# Mutating a nanobody against an acidic helical surface

The site on this target, an Hpt domain-containing protein from Arthrobacter, posed a problem of mixed chemistry. Its helices displayed several glutamates and an aspartate around a small patch of valine and leucine. A binder had to cover the nonpolar patch while leaving the neighbouring carboxylates either in water or paired with polar partners.

Target sequence: MTAVKERQITRTLTSAAALNELSEQMGREAVRQFVGNYIHMWNGRFERLVTALEEPDYPGAMDVVLSIKISSQMAGALRLAGYALIAQDMVRAADHAGLVSLLDPLQRCGEDTVRALSESLSRL

Starting nanobody sequence: QLQLVESGGGLVQAGGSLRLSCTASGSVSSMGWFRQGPGKEREFVAYIIVKNGNTYYADSVKGRFTISRDNAKNTLYLQMNSLKSEDTAVYYCAALGRGRGRRFVWGKGTRVTVSS

Predicted starting complex, target first:
Amino acid sequence: MTAVKERQITRTLTSAAALNELSEQMGREAVRQFVGNYIHMWNGRFERLVTALEEPDYPGAMDVVLSIKISSQMAGALRLAGYALIAQDMVRAADHAGLVSLLDPLQRCGEDTVRALSESLSRL
Amino acid sequence: QLQLVESGGGLVQAGGSLRLSCTASGSVSSMGWFRQGPGKEREFVAYIIVKNGNTYYADSVKGRFTISRDNAKNTLYLQMNSLKSEDTAVYYCAALGRGRGRRFVWGKGTRVTVSS
């Protein structure tokens, strides 16, 4: 797990370039709304993942992991997108032990990401 | 704020047994054990889901370790049999609290040393 995690996870938490590109495509106000919604949804997404694993509901877990991955890629949340990629592989393999082991670092990364994007949002 | 207190660690000879305990201060939805051996990263050992009783084990401990829970005492157990030197580690209790805004919480750990 550690070696796979290091190969697939960027050290960069968030990318300003990604938000700038999105702003060029959608406009500043649309990006502000997208980032605000992303911030608002994070805790619910994490809760959906935990609930799916407790059943277990691996199709439901995959749905939320893909939601995290895609929205994080769009928001420039590179590290969280990296964790979501690892989680995607684990869900595909029904690797429950791996997924439980990932929950703590995933949650901490999400909290750090939300904090960083909240600061960026206040500057937009 | 959920707190976890482990106990039951100690020194034991290879082939021996120990039982670890972990008491939670509040309601939990799942609990488990992780361990960290010398110079190694923390690794999964065993996990139990409170709602349905489902258990999960690392391959390295299957057949030797049994996780269980006393719901009335809010206490998690790990029965460790046929201990090996590679089981030497600090064992950490972990849990997710019940309700919205759940956080993954760790205990301070209890040391298990398996001598040859």
């Amino acid at each position: 797990m550690t070696a796979v995690k290091e190969r697939q996870i960027t050290r960069t938490l968030t990318s300003a370039a990604a938000l700038n590109e999105l702003s060029e495509q959608m406009g500043r106000e649309a990006v502000r709304q997208f980032v605000g919604n992303y911030i608002h949804m994070w805790n619910g997404r994490f809760e959906r993942l935990v609930t799916a694993l407790e059943e277990p509901d691996y199709p439901g877990a995959m749905d939320v992991v893909l939601s995290i991955k895609i929205s994080s890629q769009m928001a420039g949340a590179l590290r969280l997108a990296g964790y979501a990629l690892i989680a995607q592989d684990m869900v595909r393999a029904a690797d429950h032990a791996g997924l439980v082991s990932l929950l703590d670092p995933l949650q901490r990364c999400g909290e750090d990401t939300v904090r960083a994007l909240s600061e960026s949002l206040s500057r937009l | 704020q959920l707190q976890l207190v482990e106990s039951g660690g100690g020194l034991v000879q290879a082939g021996g047994s120990l039982r670890l305990s972990c008491t939670a201060s509040g309601s939990v939805s799942s609990m488990g054990w992780f361990r960290q051996g010398p110079g190694k990263e923390r690794e999964f050992v065993a996990y139990i889901i409170v709602k349905n009783g489902n258990t999960y084990y690392a391959d390295s401990v299957k057949g030797r370790f049994t996780i269980s829970r006393d719901n009335a005492k809010n206490t998690l157990y790990l029965q460790m049999n046929s201990l090996k030197s590679e089981d030497t580690a600090v064992y950490y209790c972990a849990a997710l609290g019940r309700g919205r805004g759940r956080r993954f919480v760790w205990g301070k750990g209890t040391r298990v040393t398996v001598s040859s």

Residues are numbered sequentially along each chain, not by an antibody scheme. All structures and changes in binding were computed, not measured. Each candidate was made by mutating the working design, the best nanobody so far, and was compared with it.

## Histidine in place of Tyr56

The binder's Tyr56 rested against the target's His96 before histidine replaced it. The predicted verdict was a greatly impaired binder, and the mutation was dropped. No reliable pose emerged, so it was only an inference that the smaller, more polar ring covered that spot less well.

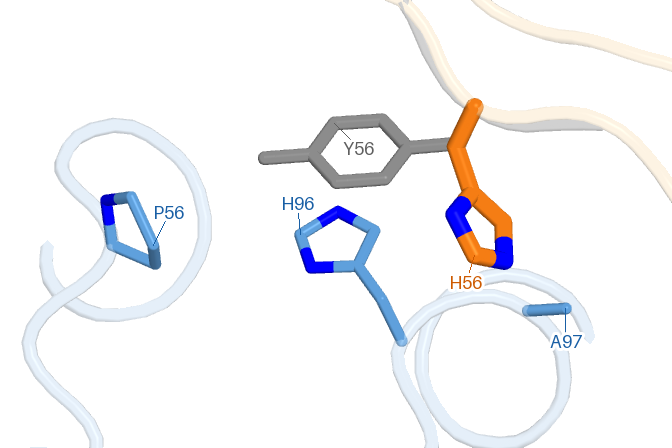
Histidine (orange) in place of Tyr56 (gray), laid onto the earlier pose beside the target's Pro56, His96 and Ala97 (blue). The close-ups each come from a single predicted structure, whose polar contacts are dashed; the text follows the consensus of the predictions, so the two can differ.

## Alanine in place of Gly97

Gly97 of the binder had no lasting contact with the target. With alanine there, the nanobody was expected to bind worse, so glycine stayed. Alanine made no lasting contact either, leaving the loss unexplained by contacts; the loop may have needed glycine's backbone freedom.

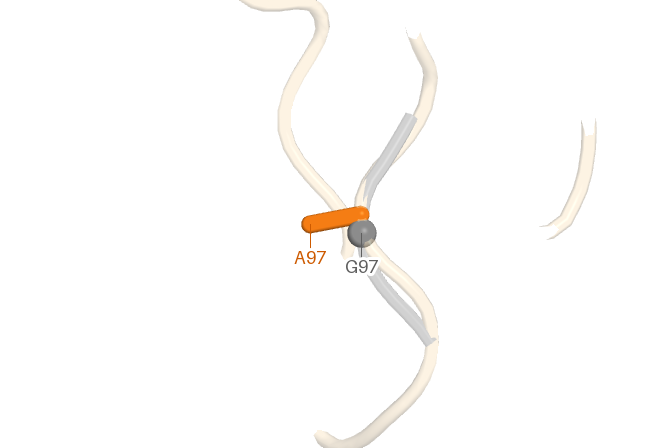
Alanine in place of Gly97, with no target residue near enough to draw.

## Serine, asparagine and leucine in place of Met31, Leu96 and Phe104

Met31, which became serine, had no steady target partner. Leu96, which became asparagine, lay against the target's Val50. Phe104, which became leucine, leaned on the target's Asp104 and made a backbone hydrogen bond to its Gln107. Versus the working design, this candidate was predicted to bind far worse and was set aside. It could not be placed with confidence. A polar amide facing valine was one plausible cost, but no mutation could be blamed individually.

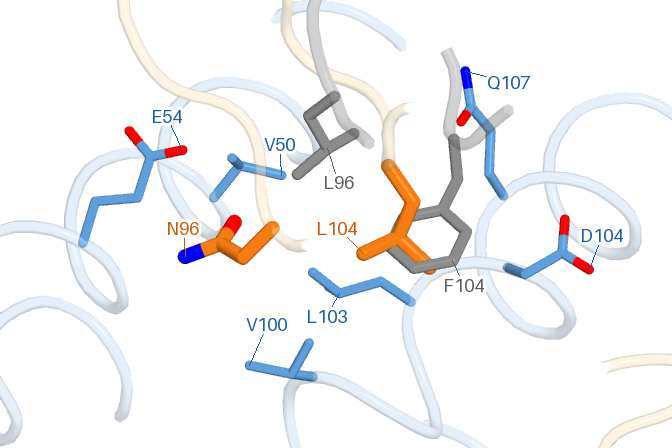
Leucine in place of Phe104 and asparagine in place of Leu96, near the target's Val50, Leu103, Asp104 and Gln107.

## Leucine, aspartate and serine in place of Val50, Gly101 and Arg103

Leucine replaced the binder's own Val50, which had no steady contact. Aspartate replaced Gly101, which grazed the target's Glu47, and serine replaced Arg103, which formed a salt bridge with the target's Glu111. Under these mutations the modelled interface became far weaker, and none was kept. The pose was uncertain. Adding a negative charge while removing a positive one probably suited the acidic surface poorly, though the effects were not separated.

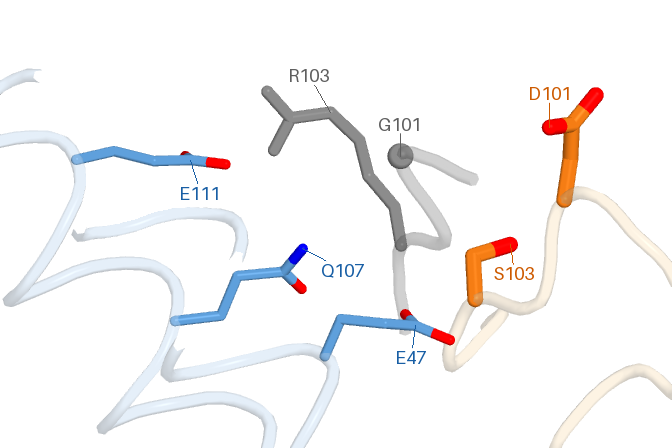
Serine in place of Arg103 and aspartate in place of Gly101, with the target's Glu47, Gln107 and Glu111.

## Leucine in place of Tyr47

The binder's Tyr47 covered the target's Val100. According to the prediction, leucine here made the nanobody much worse at holding the target, and tyrosine remained. There was no dependable pose to inspect. Since leucine is also a reasonable partner for valine, the ring's reach or its hydroxyl may have been what mattered.

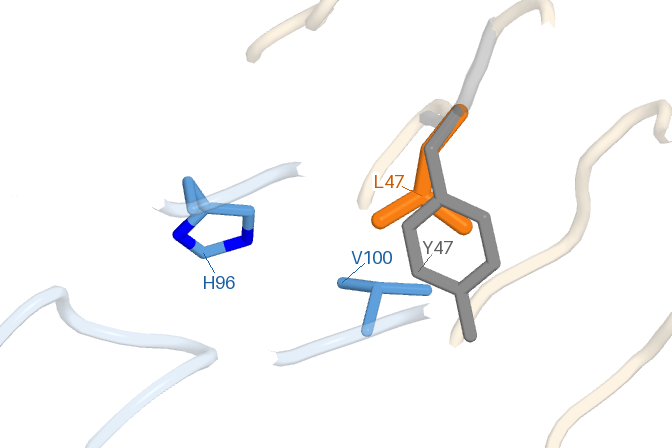
Leucine in place of Tyr47, overlaid on the earlier pose with the target's His96 and Val100.

## Tyrosine in place of Asn52

Asn52 hydrogen-bonded to the target's backbone at Glu54 and Glu55. The computed grip of the tyrosine variant loosened sharply, so asparagine was retained. No convincing complex formed. A short amide can approach a backbone closely, and a bulky ring probably could not reproduce that geometry.

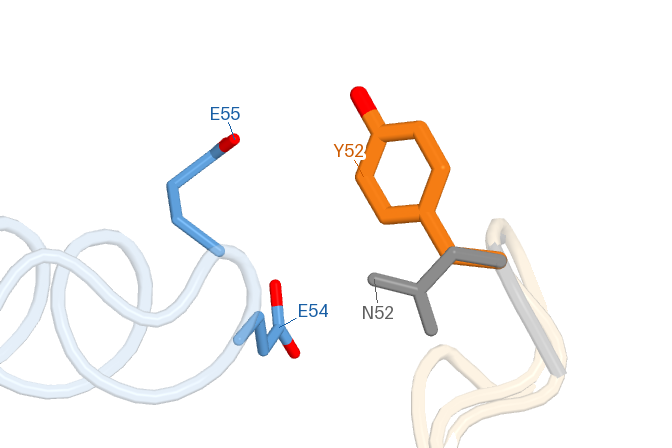
Tyrosine in place of Asn52, overlaid on the earlier pose with the target's Glu54 and Glu55.

## Phenylalanine in place of Arg102

Arg102 formed salt bridges with the target's Glu47 and Glu54, lay along its Glu47 and Val50, and hydrogen-bonded to its Thr51. It also made backbone hydrogen bonds with the target's Glu47 and Gln107. For the phenylalanine variant, the computed verdict was severely impaired binding, and it was discarded. Its placement was unresolved, but a neutral ring could not have supplied the charge pairing, a likely cause of the loss.

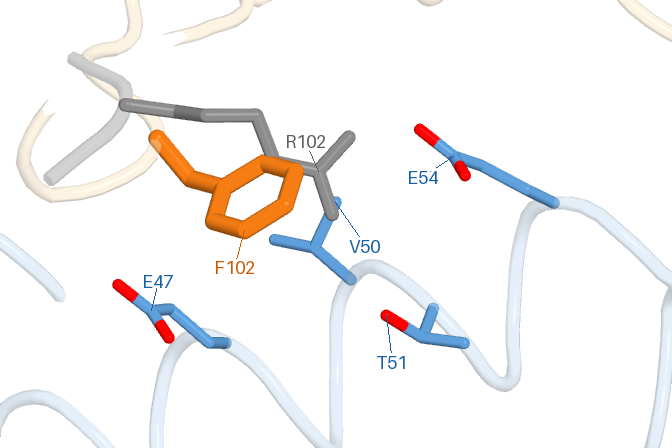
Phenylalanine in place of Arg102, among the target's Glu47, Val50, Thr51 and Glu54.

## Methionine in place of Arg102

The same arginine, bridging the target's Glu47 and Glu54, was next changed to methionine. With this mutation the nanobody was expected to bind far worse, and arginine stayed. Again no trustworthy pose appeared. Neither a flexible nonpolar chain nor a ring had substituted, suggesting that the position depended on the charged, hydrogen-bonding guanidinium group.

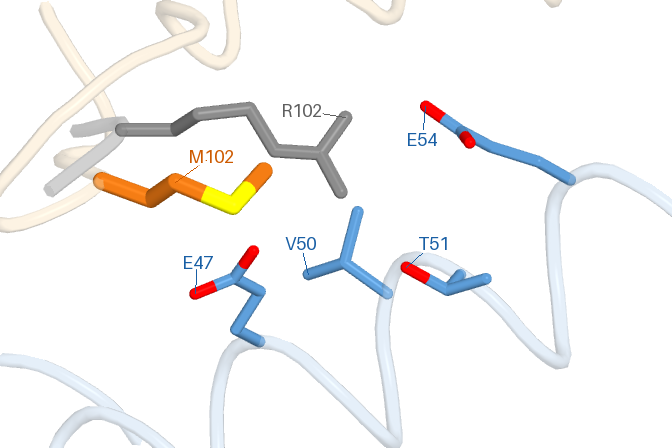
Methionine in place of Arg102, among the target's Glu47, Val50, Thr51 and Glu54.

## Lysine in place of Ile49

Ile49 sat against the target's Glu54. Versus the working design, the lysine candidate was predicted to bind far worse and was not carried forward. It had no well-defined pose. A nearby glutamate was apparently not enough to reward a positive charge, perhaps because isoleucine's branched shape provided packing that lysine could not.

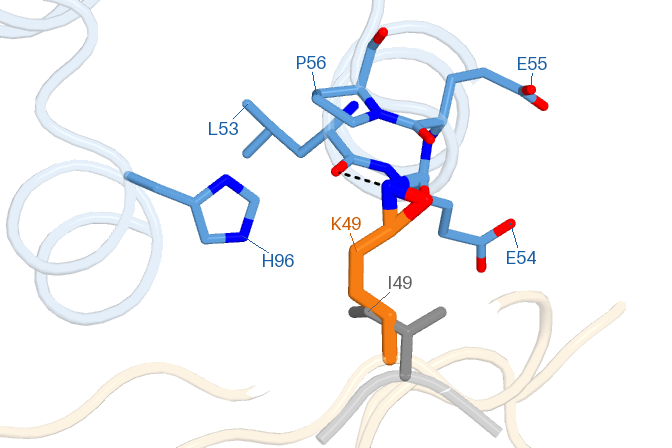
Lysine in place of Ile49, near the target's Leu53, Glu54, Glu55, Pro56 and His96.

## Isoleucine in place of Ser30

Ser30 only brushed the target's Glu54. Under the mutation to isoleucine, the predicted interface became stronger, and this candidate became the working design.

Ile30 lightly touched the target's Val100 and Leu103. Elsewhere, the binder's Tyr47 gained packing and hydrogen bonds with the target's His96, including its backbone, while Arg102 lost its hydrogen bond to the target's Thr51. The benefit may have come from extra cover for the nonpolar patch, from the resettled tyrosine, or from both.

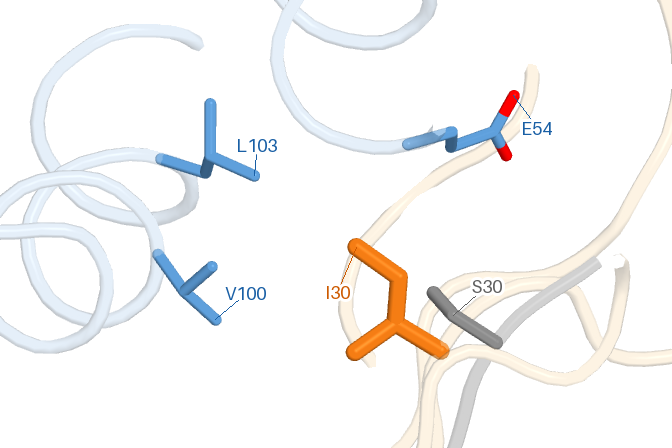
Isoleucine in place of Ser30, with the target's Glu54, Val100 and Leu103.

## Leucine in place of Phe104

The binder's Phe104 now rested on the target's Leu103 and Asp104, and leucine was tried there alone. According to the prediction, it made the nanobody much worse at holding the target, so phenylalanine stayed. No pose was credible. In this setting, the smaller side chain may have left the ring's space underfilled.

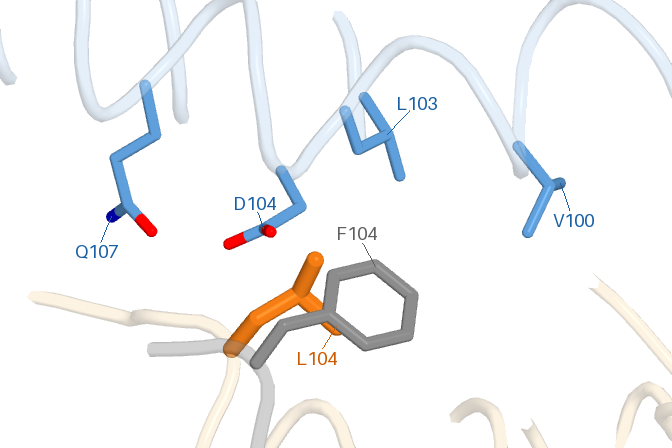
Leucine in place of Phe104, with the target's Val100, Leu103, Asp104 and Gln107.

## Arginine in place of Gly99

Gly99 made glancing contact with the target's Glu47. The modelled grip of the arginine variant neither tightened nor loosened appreciably, and the working design was unchanged. Arg99 found no steady partner, so its charge probably remained out in the solvent.

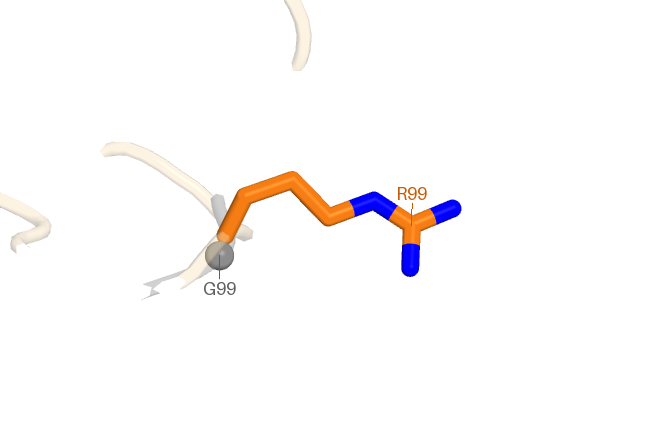
Arginine in place of Gly99, with no target residue near enough to draw.

## Asparagine, threonine and leucine in place of Lys51, Asn52 and Phe104

Asparagine replaced Lys51, which had a salt bridge to the target's Glu55. Threonine replaced Asn52, which bonded to the target's backbone at Glu54, and leucine replaced Phe104 over the target's Leu103 and Asp104. The predicted verdict was a much poorer binder, and the candidate was dropped. It gave no reliable pose. Leucine alone had already been costly in this design, so little could be learned about the other two mutations.

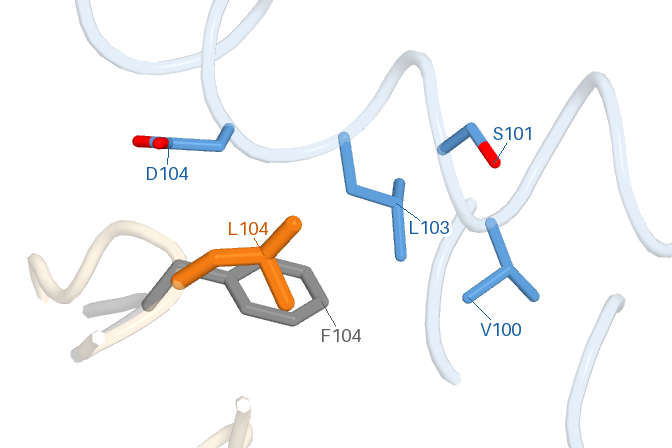
Leucine in place of Phe104, laid onto the earlier pose with the target's Val100, Ser101, Leu103 and Asp104.

## Isoleucine in place of Leu96

Leu96 contacted the target's Val50. With isoleucine in its place, the nanobody was expected to bind better, and the mutation joined Ile30 in the working design.

Ile96 kept that contact and also reached the target's Leu103. The binder's Gly101 gained a backbone hydrogen bond to the target's Glu47, while Arg102 lost its salt bridge to that glutamate. Moving the side chain's branch point seemed to fit the nonpolar patch better without adding bulk.

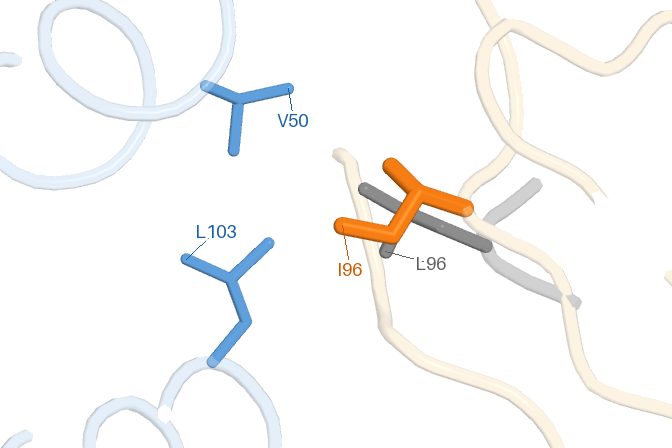
Isoleucine in place of Leu96, with the target's Val50 and Leu103.

## Histidine in place of Lys51

Lys51 was paired with the target's Glu55. Versus the working design, the histidine candidate was predicted to bind about equally well, and lysine was kept. His51 lay against the target's Glu54; the salt bridge was gone, as was Asn52's hydrogen bond to the target's backbone at Glu55. Either the new packing compensated or those polar contacts had contributed little.

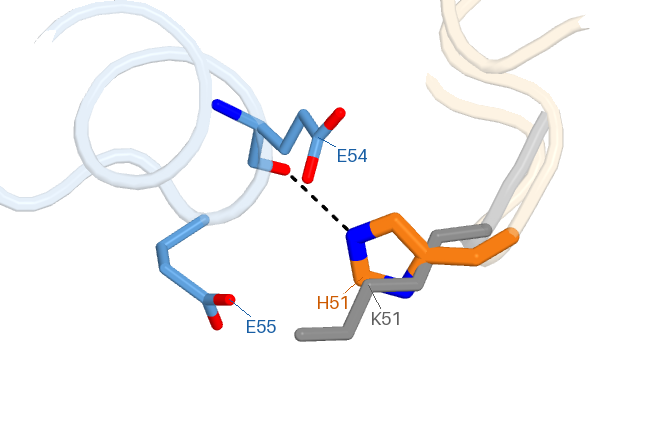
Histidine in place of Lys51, with the target's Glu54 and Glu55.

## Serine, lysine and leucine in place of Ile30, Arg103 and Phe104

Ile30, which skimmed the target's Val50, Glu54 and Val100, returned to serine. Lysine replaced Arg103, the salt-bridge partner of the target's Glu111. Leucine replaced Phe104, which covered the target's Leu103 and Asp104 and had a backbone hydrogen bond to its Gln107. Under these mutations the computed interface became stronger, and all three entered the working design.

The pose shifted. Ser30 now pressed against the target's Glu54 and hydrogen-bonded to it. Lys103 lay on the target's Gln107 without the old salt bridge, and Leu104 preserved phenylalanine's contacts. The binder's Phe34 moved from the target's Ser101 to its Asp104. The binder's Arg42 gained a salt bridge with that aspartate, although it also approached the like charge of the target's Arg108. Tyr47 lost its hydrogen bonds to the target's His96.

No single mutation could take the credit. Leucine at binder position 104 may have been accommodated this time because of the shifted pose, its companion mutations or the Ile96 already present.

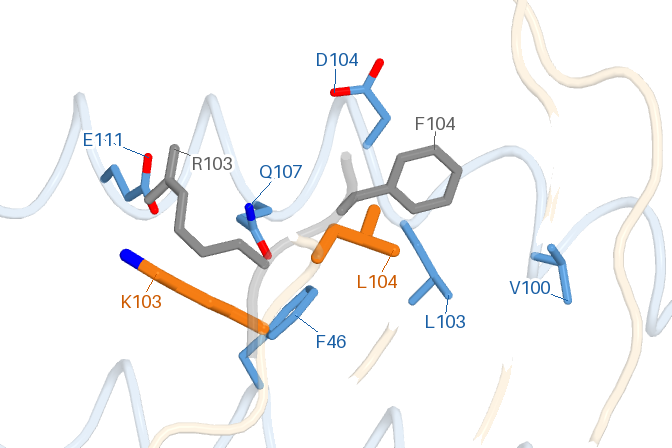
Leucine in place of Phe104 and lysine in place of Arg103, near the target's Leu103, Asp104, Gln107 and Glu111.

## Asparagine in place of Ser30

The restored Ser30 touched and hydrogen-bonded to the target's Glu54. According to the prediction, asparagine made the nanobody worse at holding the target, so serine stayed. Asn30 made the same contacts, but Asn52 lost its hydrogen bond to the target's backbone at Glu55. The amide may have nudged the neighbouring loop. That bond had also vanished with His51 at no clear cost, however, so the contacts did not fully explain the result.

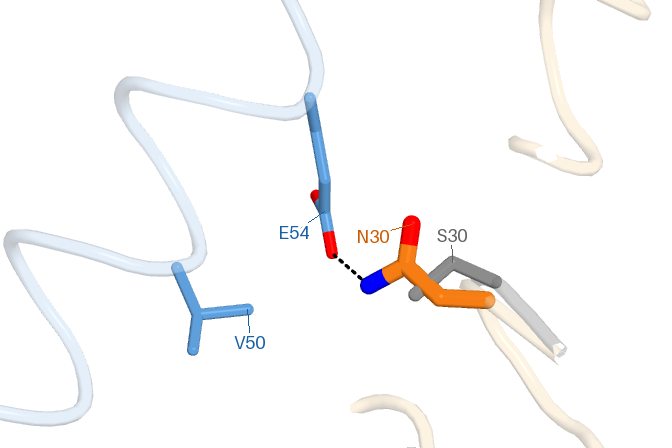
Asparagine in place of Ser30, with the target's Val50 and Glu54.

## The final design and the target's preferences

The best design carried isoleucine in place of Leu96, lysine in place of Arg103 and leucine in place of Phe104. It was predicted to bind far better than the starting nanobody, with a confidently modelled interface.

Final sequence: QLQLVESGGGLVQAGGSLRLSCTASGSVSSMGWFRQGPGKEREFVAYIIVKNGNTYYADSVKGRFTISRDNAKNTLYLQMNSLKSEDTAVYYCAAIGRGRGRKLVWGKGTRVTVSS

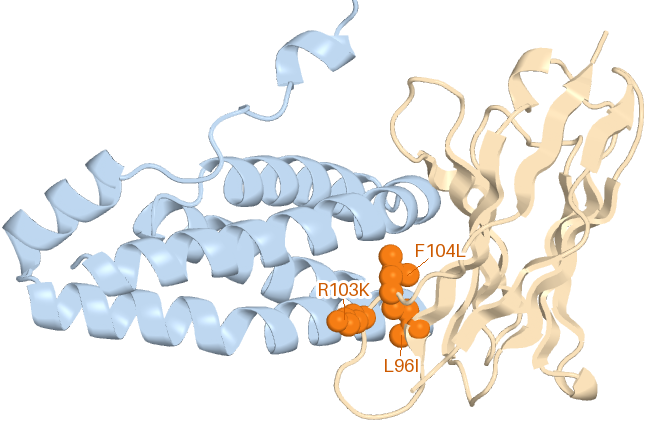
The final complex, with the target pale blue, the binder pale orange and the side chains that differ from the start as orange spheres.

Along the target's Glu47, Glu54 and Glu55, the predictions favored arginine at binder position 102 and compact hydrogen-bond donors: Ser29, Asn52 and, in the final pose, Ser30. Over the target's Val50 and Leu103 they favored branched nonpolar side chains, especially Ile96, with Leu104 accepted only alongside other mutations. The binder's aromatic Phe44, Tyr47 and Tyr56 covered the target's surface from His96 to Ser101, while its Phe34, Arg42 and Trp106 met the target's Asp104.

Binder positions 51 and 99 tolerated histidine and arginine, respectively, without gain. The predictions argued against nonpolar replacements for Arg102, smaller side chains at Tyr47 or Tyr56, a bulky ring at Asn52, lysine at Ile49, alanine at Gly97 and asparagine at Ser30. Even on this acidic surface, they favored positive charge only where it fitted and could reach a partner.